The target is a single-stranded DNA-binding protein from Dyadobacter, with the sequence: MNSVKLIGNVGRDISVKEFDGGRVVSFSLATNETYINKNKEEVKNTHWHTIVAWGQLAQRCETLVEKGKMVSVEGRLNYRQFQNKENQTVRVAEVVAFKVEEVIKNQEANVLQ

The starting design is an 86-residue minibinder, with the sequence: NNLFEEYFSAEDLIEGALDEERFQELKREMRRRLAEMSSSQAMRFLFQLFDAVSELVDEAPENEPENYLGFIDFFNEMMRRILANQ

Predicted complex (target, then binder):
Amino acid sequence: MNSVKLIGNVGRDISVKEFDGGRVVSFSLATNETYINKNKEEVKNTHWHTIVAWGQLAQRCETLVEKGKMVSVEGRLNYRQFQNKENQTVRVAEVVAFKVEEVIKNQEANVLQ
Amino acid sequence: NNLFEEYFSAEDLIEGALDEERFQELKREMRRRLAEMSSSQAMRFLFQLFDAVSELVDEAPENEPENYLGFIDFFNEMMRRILANQ
Repeated sequence: MNSVKLIGNVGRDISVKEFDGGRVVSFSLATNETYINKNKEEVKNTHWHTIVAWGQLAQRCETLVEKGKMVSVEGRLNYRQFQNKENQTVRVAEVVAFKVEEVIKNQEANVLQ
Repeated sequence: NNLFEEYFSAEDLIEGALDEERFQELKREMRRRLAEMSSSQAMRFLFQLFDAVSELVDEAPENEPENYLGFIDFFNEMMRRILANQ
């Protein structure tokens, strides 16, 4: 099974490529992890993920990226290779999305605070 | 002018998402149809397949998105082959 779900903030940049049957977009998604280390200090880790969306989903992603939304992405982890300008093989990971939704933080649902 | 809908339906995708034997049969049939298409037709077919899967994931809460990952793998494989031949 190869399935990925990511929740985070979209980056500002989007790459768009047109093909005969539709378009594909690529954008970055930041996920954040916070934990307490052995010294009782808060540590924040941010990971950047490349998201690829095809077809009609690509158009939806363009709107979400333009508006700087927080999103939930469900997709397939994919690896591709290419040769850089120095003839080195580069492997990159990307998530081929099949579902992308805007996430609205649930802060207004906190009755106690 | 939906090339995917000339041969396949949303019901076919749902059946393939729920049954491995049906999925493999659908893959074989899709490969056969793609082999008869020009690169432009094949690309259009693949985009239409992807859109159909995405719509099913959005519309059918009882259908786990994970059940459709095989079609995404198939899409990625076929699209990669088309692009490598350009």

The site centres on the target's strand residue W54. To one side lie target F19 and the D20–G21 loop; to the other lie target F98 and R76, with target Q56 and L57 on a nearby helix. The binder meets this surface with helices 4 and 5. At the start, its F47, F50, F75 and M79 surround target W54, its V57, P65, L69 and I72 touch target F98, and its D73 forms a salt bridge with target R76. Below, residues belong to the binder unless marked as the target's. All structures and effects described here come from computation, not from experiment.

Once L69->G is introduced into the starting design, the binder is predicted to be neither tighter nor weaker. L69, on helix 5, rests against target S3, R76 and F98, whereas glycine only grazes target R76. I72 gains a contact with that arginine, which may offset the missing side chain. The starting design remains the current lead.

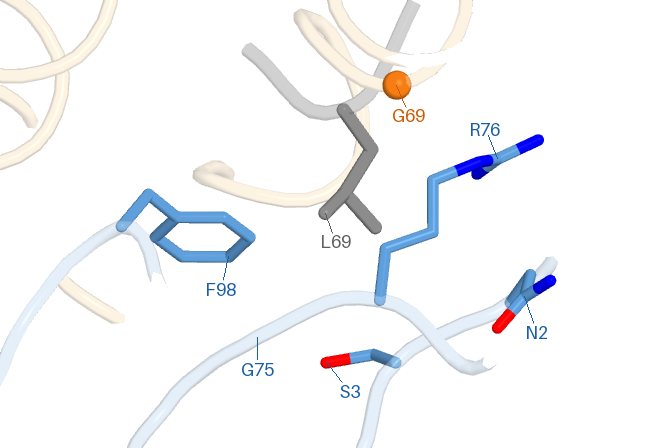
L69->G is shown with the old residue in gray, the new one in orange and target residues, including S3, R76 and F98, in blue. Each close-up shows one of several predicted models, with close polar atoms joined by dashes; the discussion ignores those that don't recur across predictions.

In round 2, the F47->M/P65->E change is predicted to hurt binding. F47, on helix 4, lies among target F19, G21, G22, R23, W54 and G55, and P65, on helix 5, touches target F98. The variant cannot be placed reliably, so its contacts are unknown. Either losing the ring or bringing a charge near target F98 could be responsible, and neither change is kept.

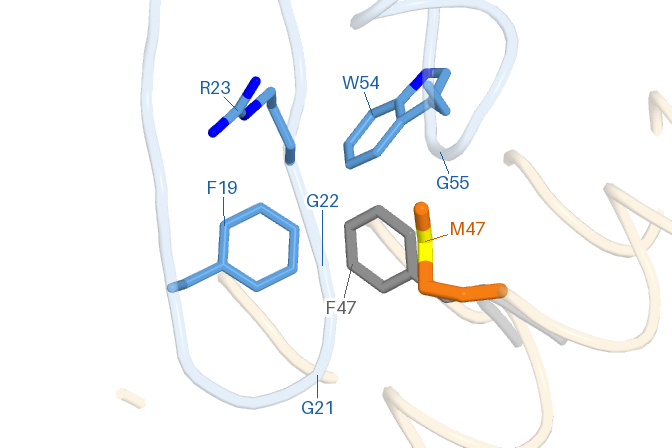
F47->M is shown among target F19, G21, G22, R23, W54 and G55.

All told, the S40->K/F47->D variant of round 3 is expected to bind the target far more weakly, and it is dropped. It replaces the helix 4 serine that hydrogen-bonds to target D20 and puts a carboxylate where a ring meets target F19 and W54. Burying that charge would plausibly be costly, but there is no trustworthy model of the complex, and the two effects cannot be separated.

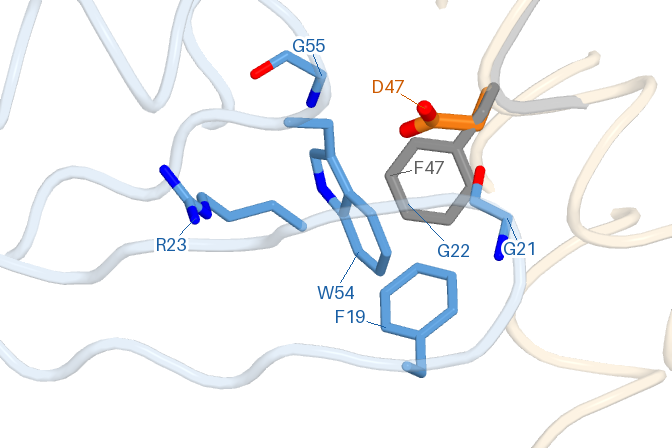
F47->D is shown with target F19, W54 and the G21–R23 stretch.

Grafting D51->T/L83->I onto the current lead in round 4 greatly improves its predicted grip on the target. On helix 5, L83 touches only target F19, while I83 reaches target W54 as well. On helix 4, T51 gives up the hydrogen bond from D51 to the backbone of target Q56 and has no stable partner. Elsewhere, N76 gains a hydrogen bond to target W54, M43 and R44 settle against target D20, and S54 and V57 lose touch with target F98. This suggests a closer fit around target F19 and W54, though neither change can be credited alone. Both are carried forward.

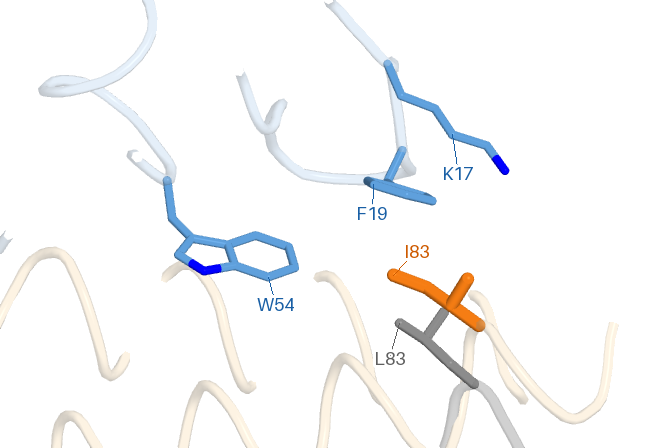
L83->I is shown beside target K17, F19 and W54.

Once F47->L is introduced in round 5, the design becomes a far weaker binder by prediction, and the change is discarded. Leucine is still hydrophobic, yet no dependable binding mode emerges. A flat ring probably fits between the target's glycines and its F19 and W54 in a way that a smaller, branched side chain cannot.

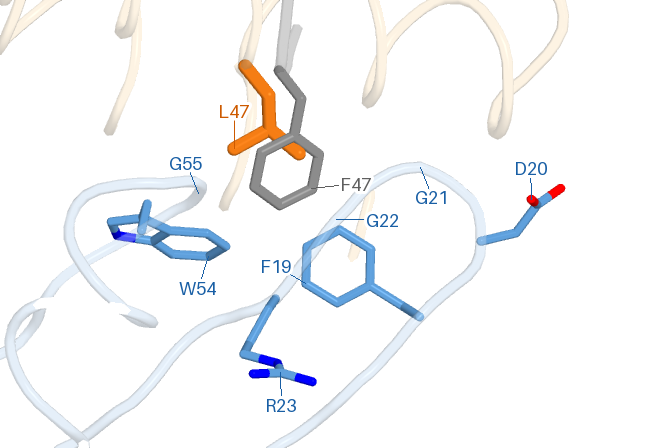
F47->L is shown with the target's F19–R23 stretch, W54 and G55.

In round 6, the M43->N/P65->S change is computed to hurt binding severely. On helix 4, M43 lies against target F19 and D20; asparagine keeps the former contact and hydrogen-bonds to the backbone of the latter. S65 loses the proline's contact with target F98, although V57 regains one. The new hydrogen bond apparently does not repay the nonpolar surface given up across the pair, and the lead stands.

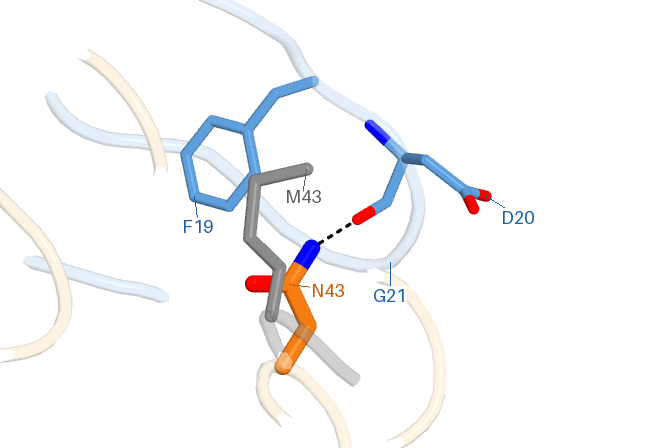
M43->N is shown next to target F19, D20 and G21.

All told, the S54->L variant of round 7 is predicted to bind the target more strongly. In the current lead, S54 on helix 4 has no lasting contact, whereas leucine reaches target Q56, L57 and F98. It likely fills unused space between the target's helix and strand, where nonpolar neighbours suit it. L54 joins the lead.

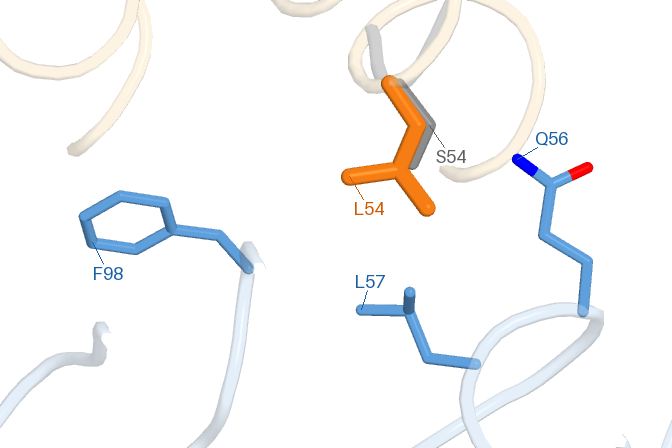
S54->L is shown with target Q56, L57 and F98.

Grafting T51->L/D73->N onto the current lead in round 8 sharply loosens its modelled grip. T51 only brushes target Q56, while D73, on helix 5, makes a salt bridge with target R76 that a neutral amide cannot reproduce. The lost charge is a plausible cause, but so is added bulk at position 51, and the variant's placement is too uncertain to decide. Both changes are set aside.

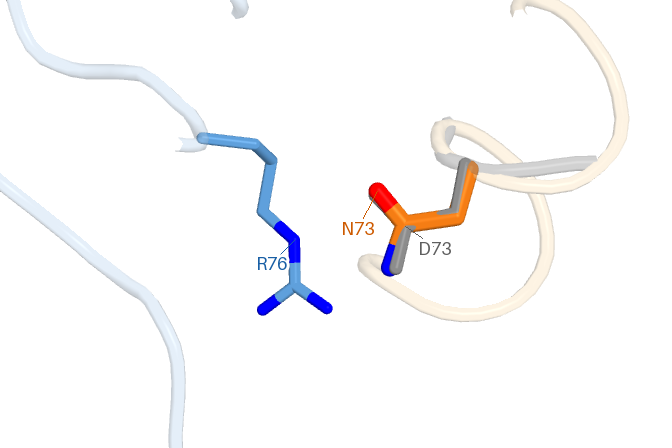
D73->N is shown near target R76, with the variant laid onto the earlier design's pose.

Once M43->H/N76->I is introduced in round 9, the binder is expected to be much weaker. H43 stays against target F19 but no longer meets target D20. On helix 5, I76 keeps the asparagine's contact with target V96 but cannot hydrogen-bond to target W54, and I83 also parts from that tryptophan. Losses at either position could matter, and the lead is retained.

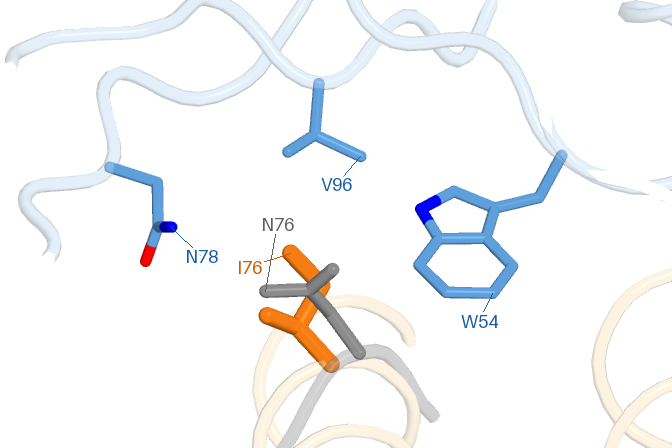
N76->I is shown with target W54, N78 and V96.

In round 10, the E66->F change is predicted to be roughly neutral for binding. E66, on helix 5, touches target M1, while the phenylalanine finds no consistent partner, and P65 slips off target F98. The contact with the target's N-terminus therefore seems to contribute little. The change is not adopted.

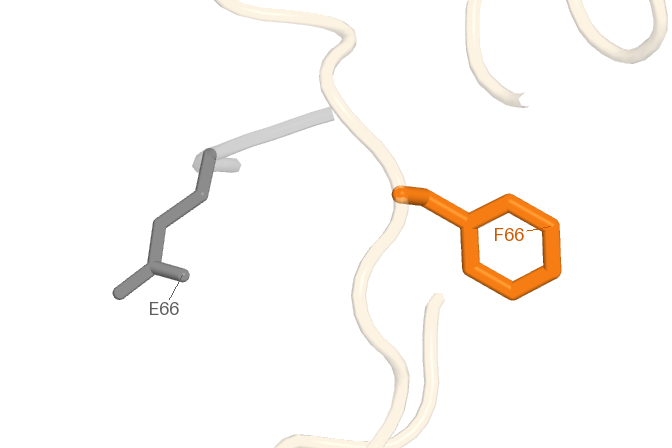
E66->F is shown with the old binder laid onto the new pose and no target residue close enough to draw.

All told, the S40->T/F75->L variant of round 11 is computed to bind far more weakly and is not kept. T40 still touches target D20 but lacks the serine's hydrogen bond to it. On helix 5, L75 loses the contact that F75 makes with target W54. M43 also leaves target D20, and M79 leaves target F19, suggesting that the pair loosens this whole side of the interface.

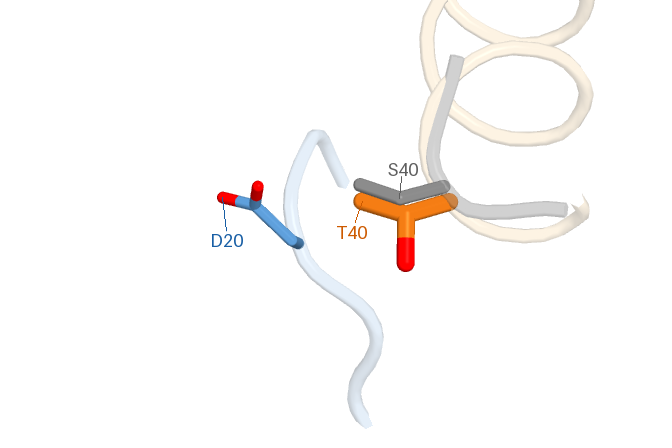
S40->T is shown beside target D20.

Grafting F50->I/R80->Y onto the current lead in round 12 greatly weakens its predicted hold. On helix 4, I50 loses the phenylalanine's contact with target W54. On helix 5, the binder's R80 forms a salt bridge with target E94 while lying close to the like-charged target R80. Tyrosine removes both charge interactions and rests on target W54 and R80. N76 meanwhile loses target W54 and V96. The new ring evidently fails to make up for the combined losses, so the lead stays.

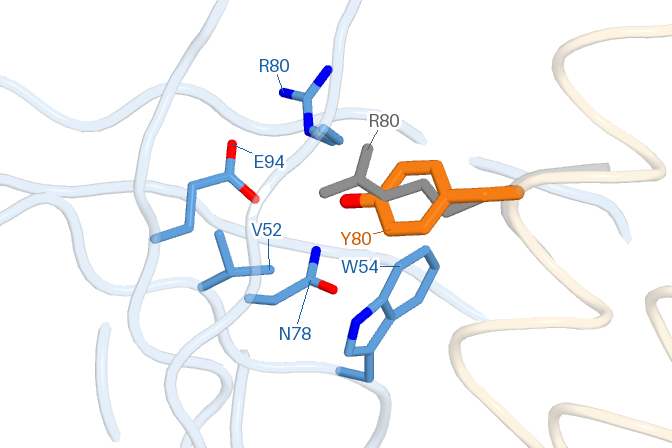
The binder's R80->Y is shown with target V52, W54, N78, R80 and E94.

Once F50->Y is introduced in round 13, the modelled binder becomes weaker. Tyrosine keeps the ring against target W54 and adds a hydrogen bond to its backbone, so the contacts do not explain the decline. One possibility is that stripping water from the hydroxyl costs more than the bond returns. F50 is retained.

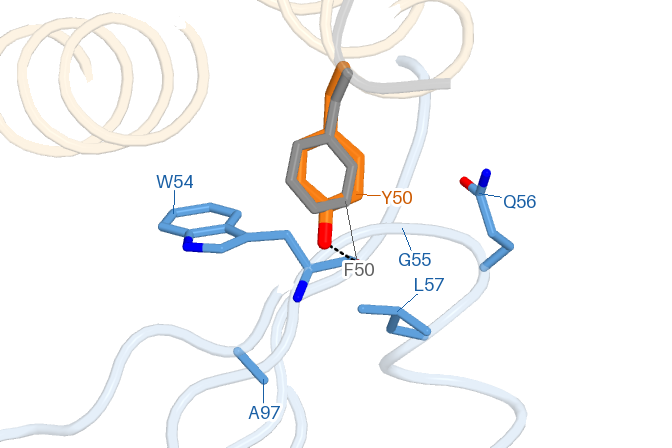
F50->Y is shown with target W54, G55, Q56, L57 and A97.

In round 14, the P61->V/N76->H change is about neutral for predicted binding. Position 61, in a loop, makes no regular contact in either form. H76 preserves the hydrogen bond to target W54 and the contact with target V96, lies against the tryptophan, and adds a hydrogen bond to target E94. L69 and I72 gain contacts with target R76, while P65 loses target F98. Histidine appears to be a workable substitute, but without a net gain the lead is unchanged.

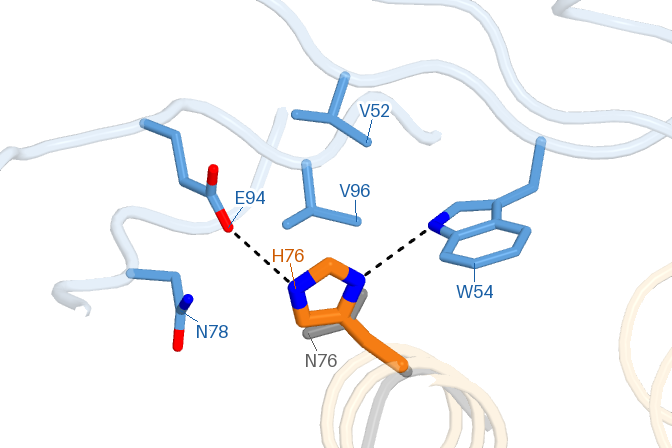
N76->H is shown with target V52, W54, N78, E94 and V96.

All told, the F75->W variant of round 15 is expected to bind much more weakly. Like F75, the tryptophan touches target W54, but N76 loses both its hydrogen bond to that residue and its contact with target V96, and M79 loses target F19. The larger ring probably displaces its neighbours on helix 5, and it is not carried forward.

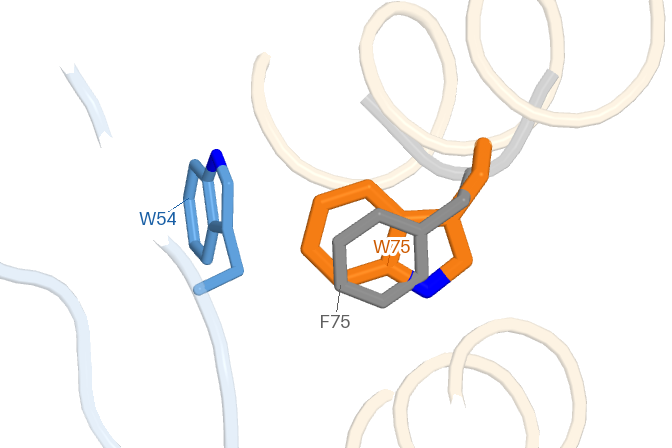
F75->W is shown against target W54.

Grafting M79->F onto the current lead in round 16 greatly loosens its computed grip. M79, on helix 5, spans target F19 and W54. Phenylalanine keeps both and adds target V24, while M43 loses target D20. These contacts hardly account for so large a drop, though a rigid ring may fit this gap less well than a flexible methionine. M79 stays.

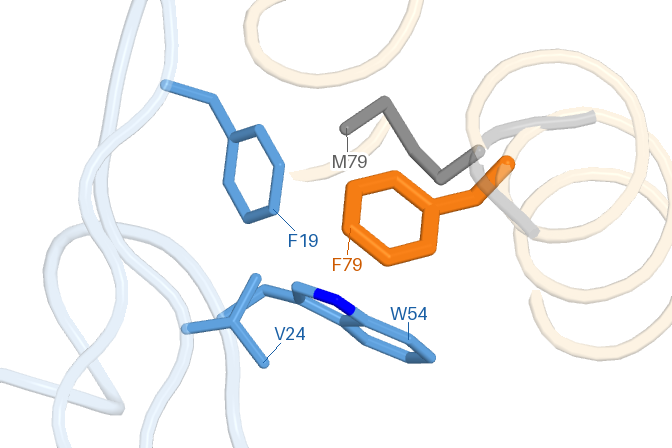
M79->F is shown with target F19, V24 and W54.

Once F75->L is introduced alone in round 17, the binder is predicted to be weaker, and the lead keeps F75. Leucine still reaches target W54 here, but M43 again loses target D20 and M79 loses target F19. With both a smaller and a larger residue faring worse, phenylalanine seems to match the space. The decline is milder than in round 11, which suggests that S40->T carries its own cost there.

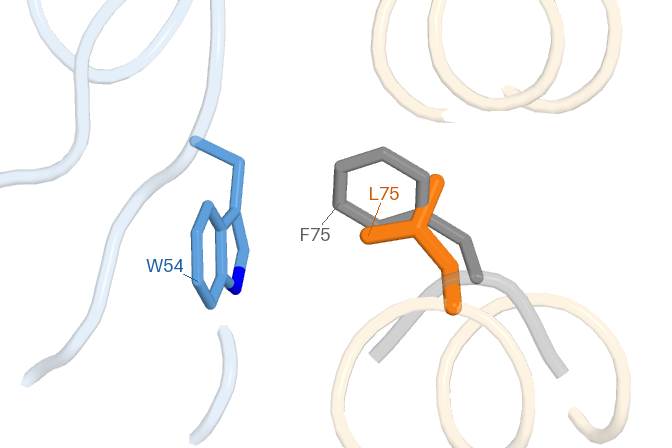
F75->L is shown against target W54.

In round 18, the N76->E change is predicted to hurt binding badly and is rejected. Glutamate touches target W54 and V96 but lacks the hydrogen bond to the tryptophan and brings a negative charge near target E94. F75 also loses target W54, and M79 loses target F19. Repulsion and the missing bond probably both contribute, consistent with the tolerated histidine variant, which keeps that bond.

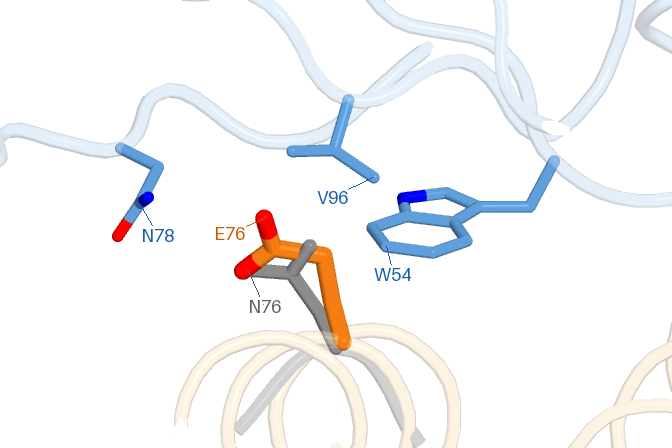
N76->E is shown with target W54, N78 and V96.

All told, the V57->I/P65->V variant of round 19 is modelled to bind the target more strongly. V57, on helix 4, has no persistent contact in the current lead, whereas the longer isoleucine reaches target F98. V65 maintains the proline's contact with the same ring. Fuller nonpolar cover of target F98 is the likely benefit, although the changes are not tested separately. Both are kept.

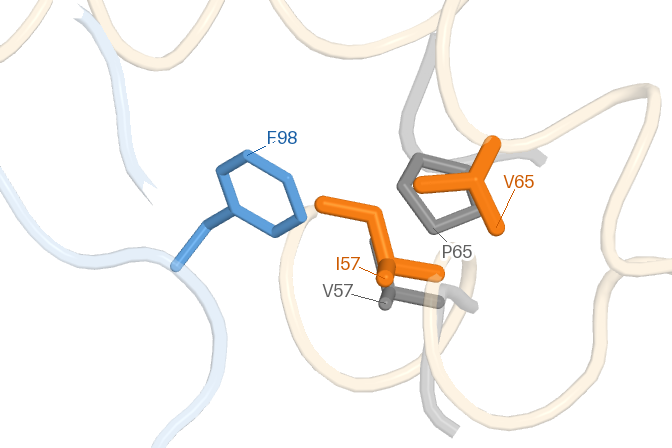
V57->I/P65->V is shown around target F98.

The best design overall carries D51->T/S54->L/V57->I/P65->V/L83->I. It is predicted to bind far better than the starting design, and its interface is modelled with confidence. Its sequence is: NNLFEEYFSAEDLIEGALDEERFQELKREMRRRLAEMSSSQAMRFLFQLFTAVLELIDEAPENEVENYLGFIDFFNEMMRRIIANQ

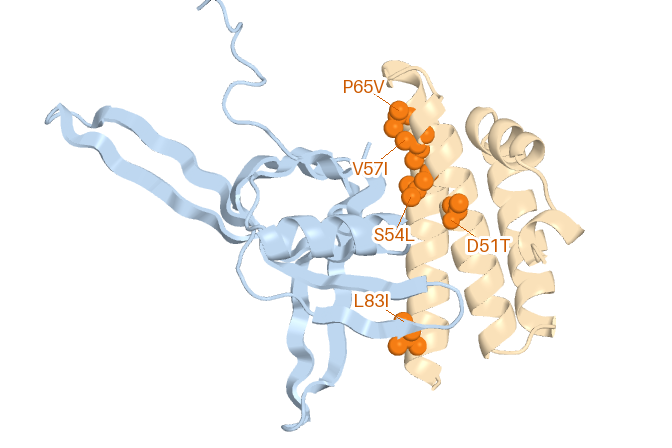
The final complex is shown with the target in pale blue, the binder in pale orange and the side chains that differ from the start as orange spheres.

The predictions favor a binder that encloses target W54 and F19 with closely fitted nonpolar side chains: phenylalanine at 47, 50 and 75, and methionine at 79. Methionine at 43 and isoleucine at 83, the latter alongside threonine at 51, are also favored, on the evidence of paired changes. Around target F98, they favor aliphatic cover from leucine at 54 and from isoleucine at 57 together with valine at 65. The polar contacts that appear worth keeping are a hydrogen bond from asparagine or histidine at 76 to target W54 and, less certainly, those from S40 to target D20, D73 to target R76 and the binder's R80 to target E94. Positions 61, 66 and 69 tolerate the substitutions tried. The predictions disfavor removing or enlarging the core rings, adding a hydroxyl at 50 or a ring at 79, and placing an acid near target E94. A new contact is of little expected value if it comes at the expense of the fit around target W54 and F19.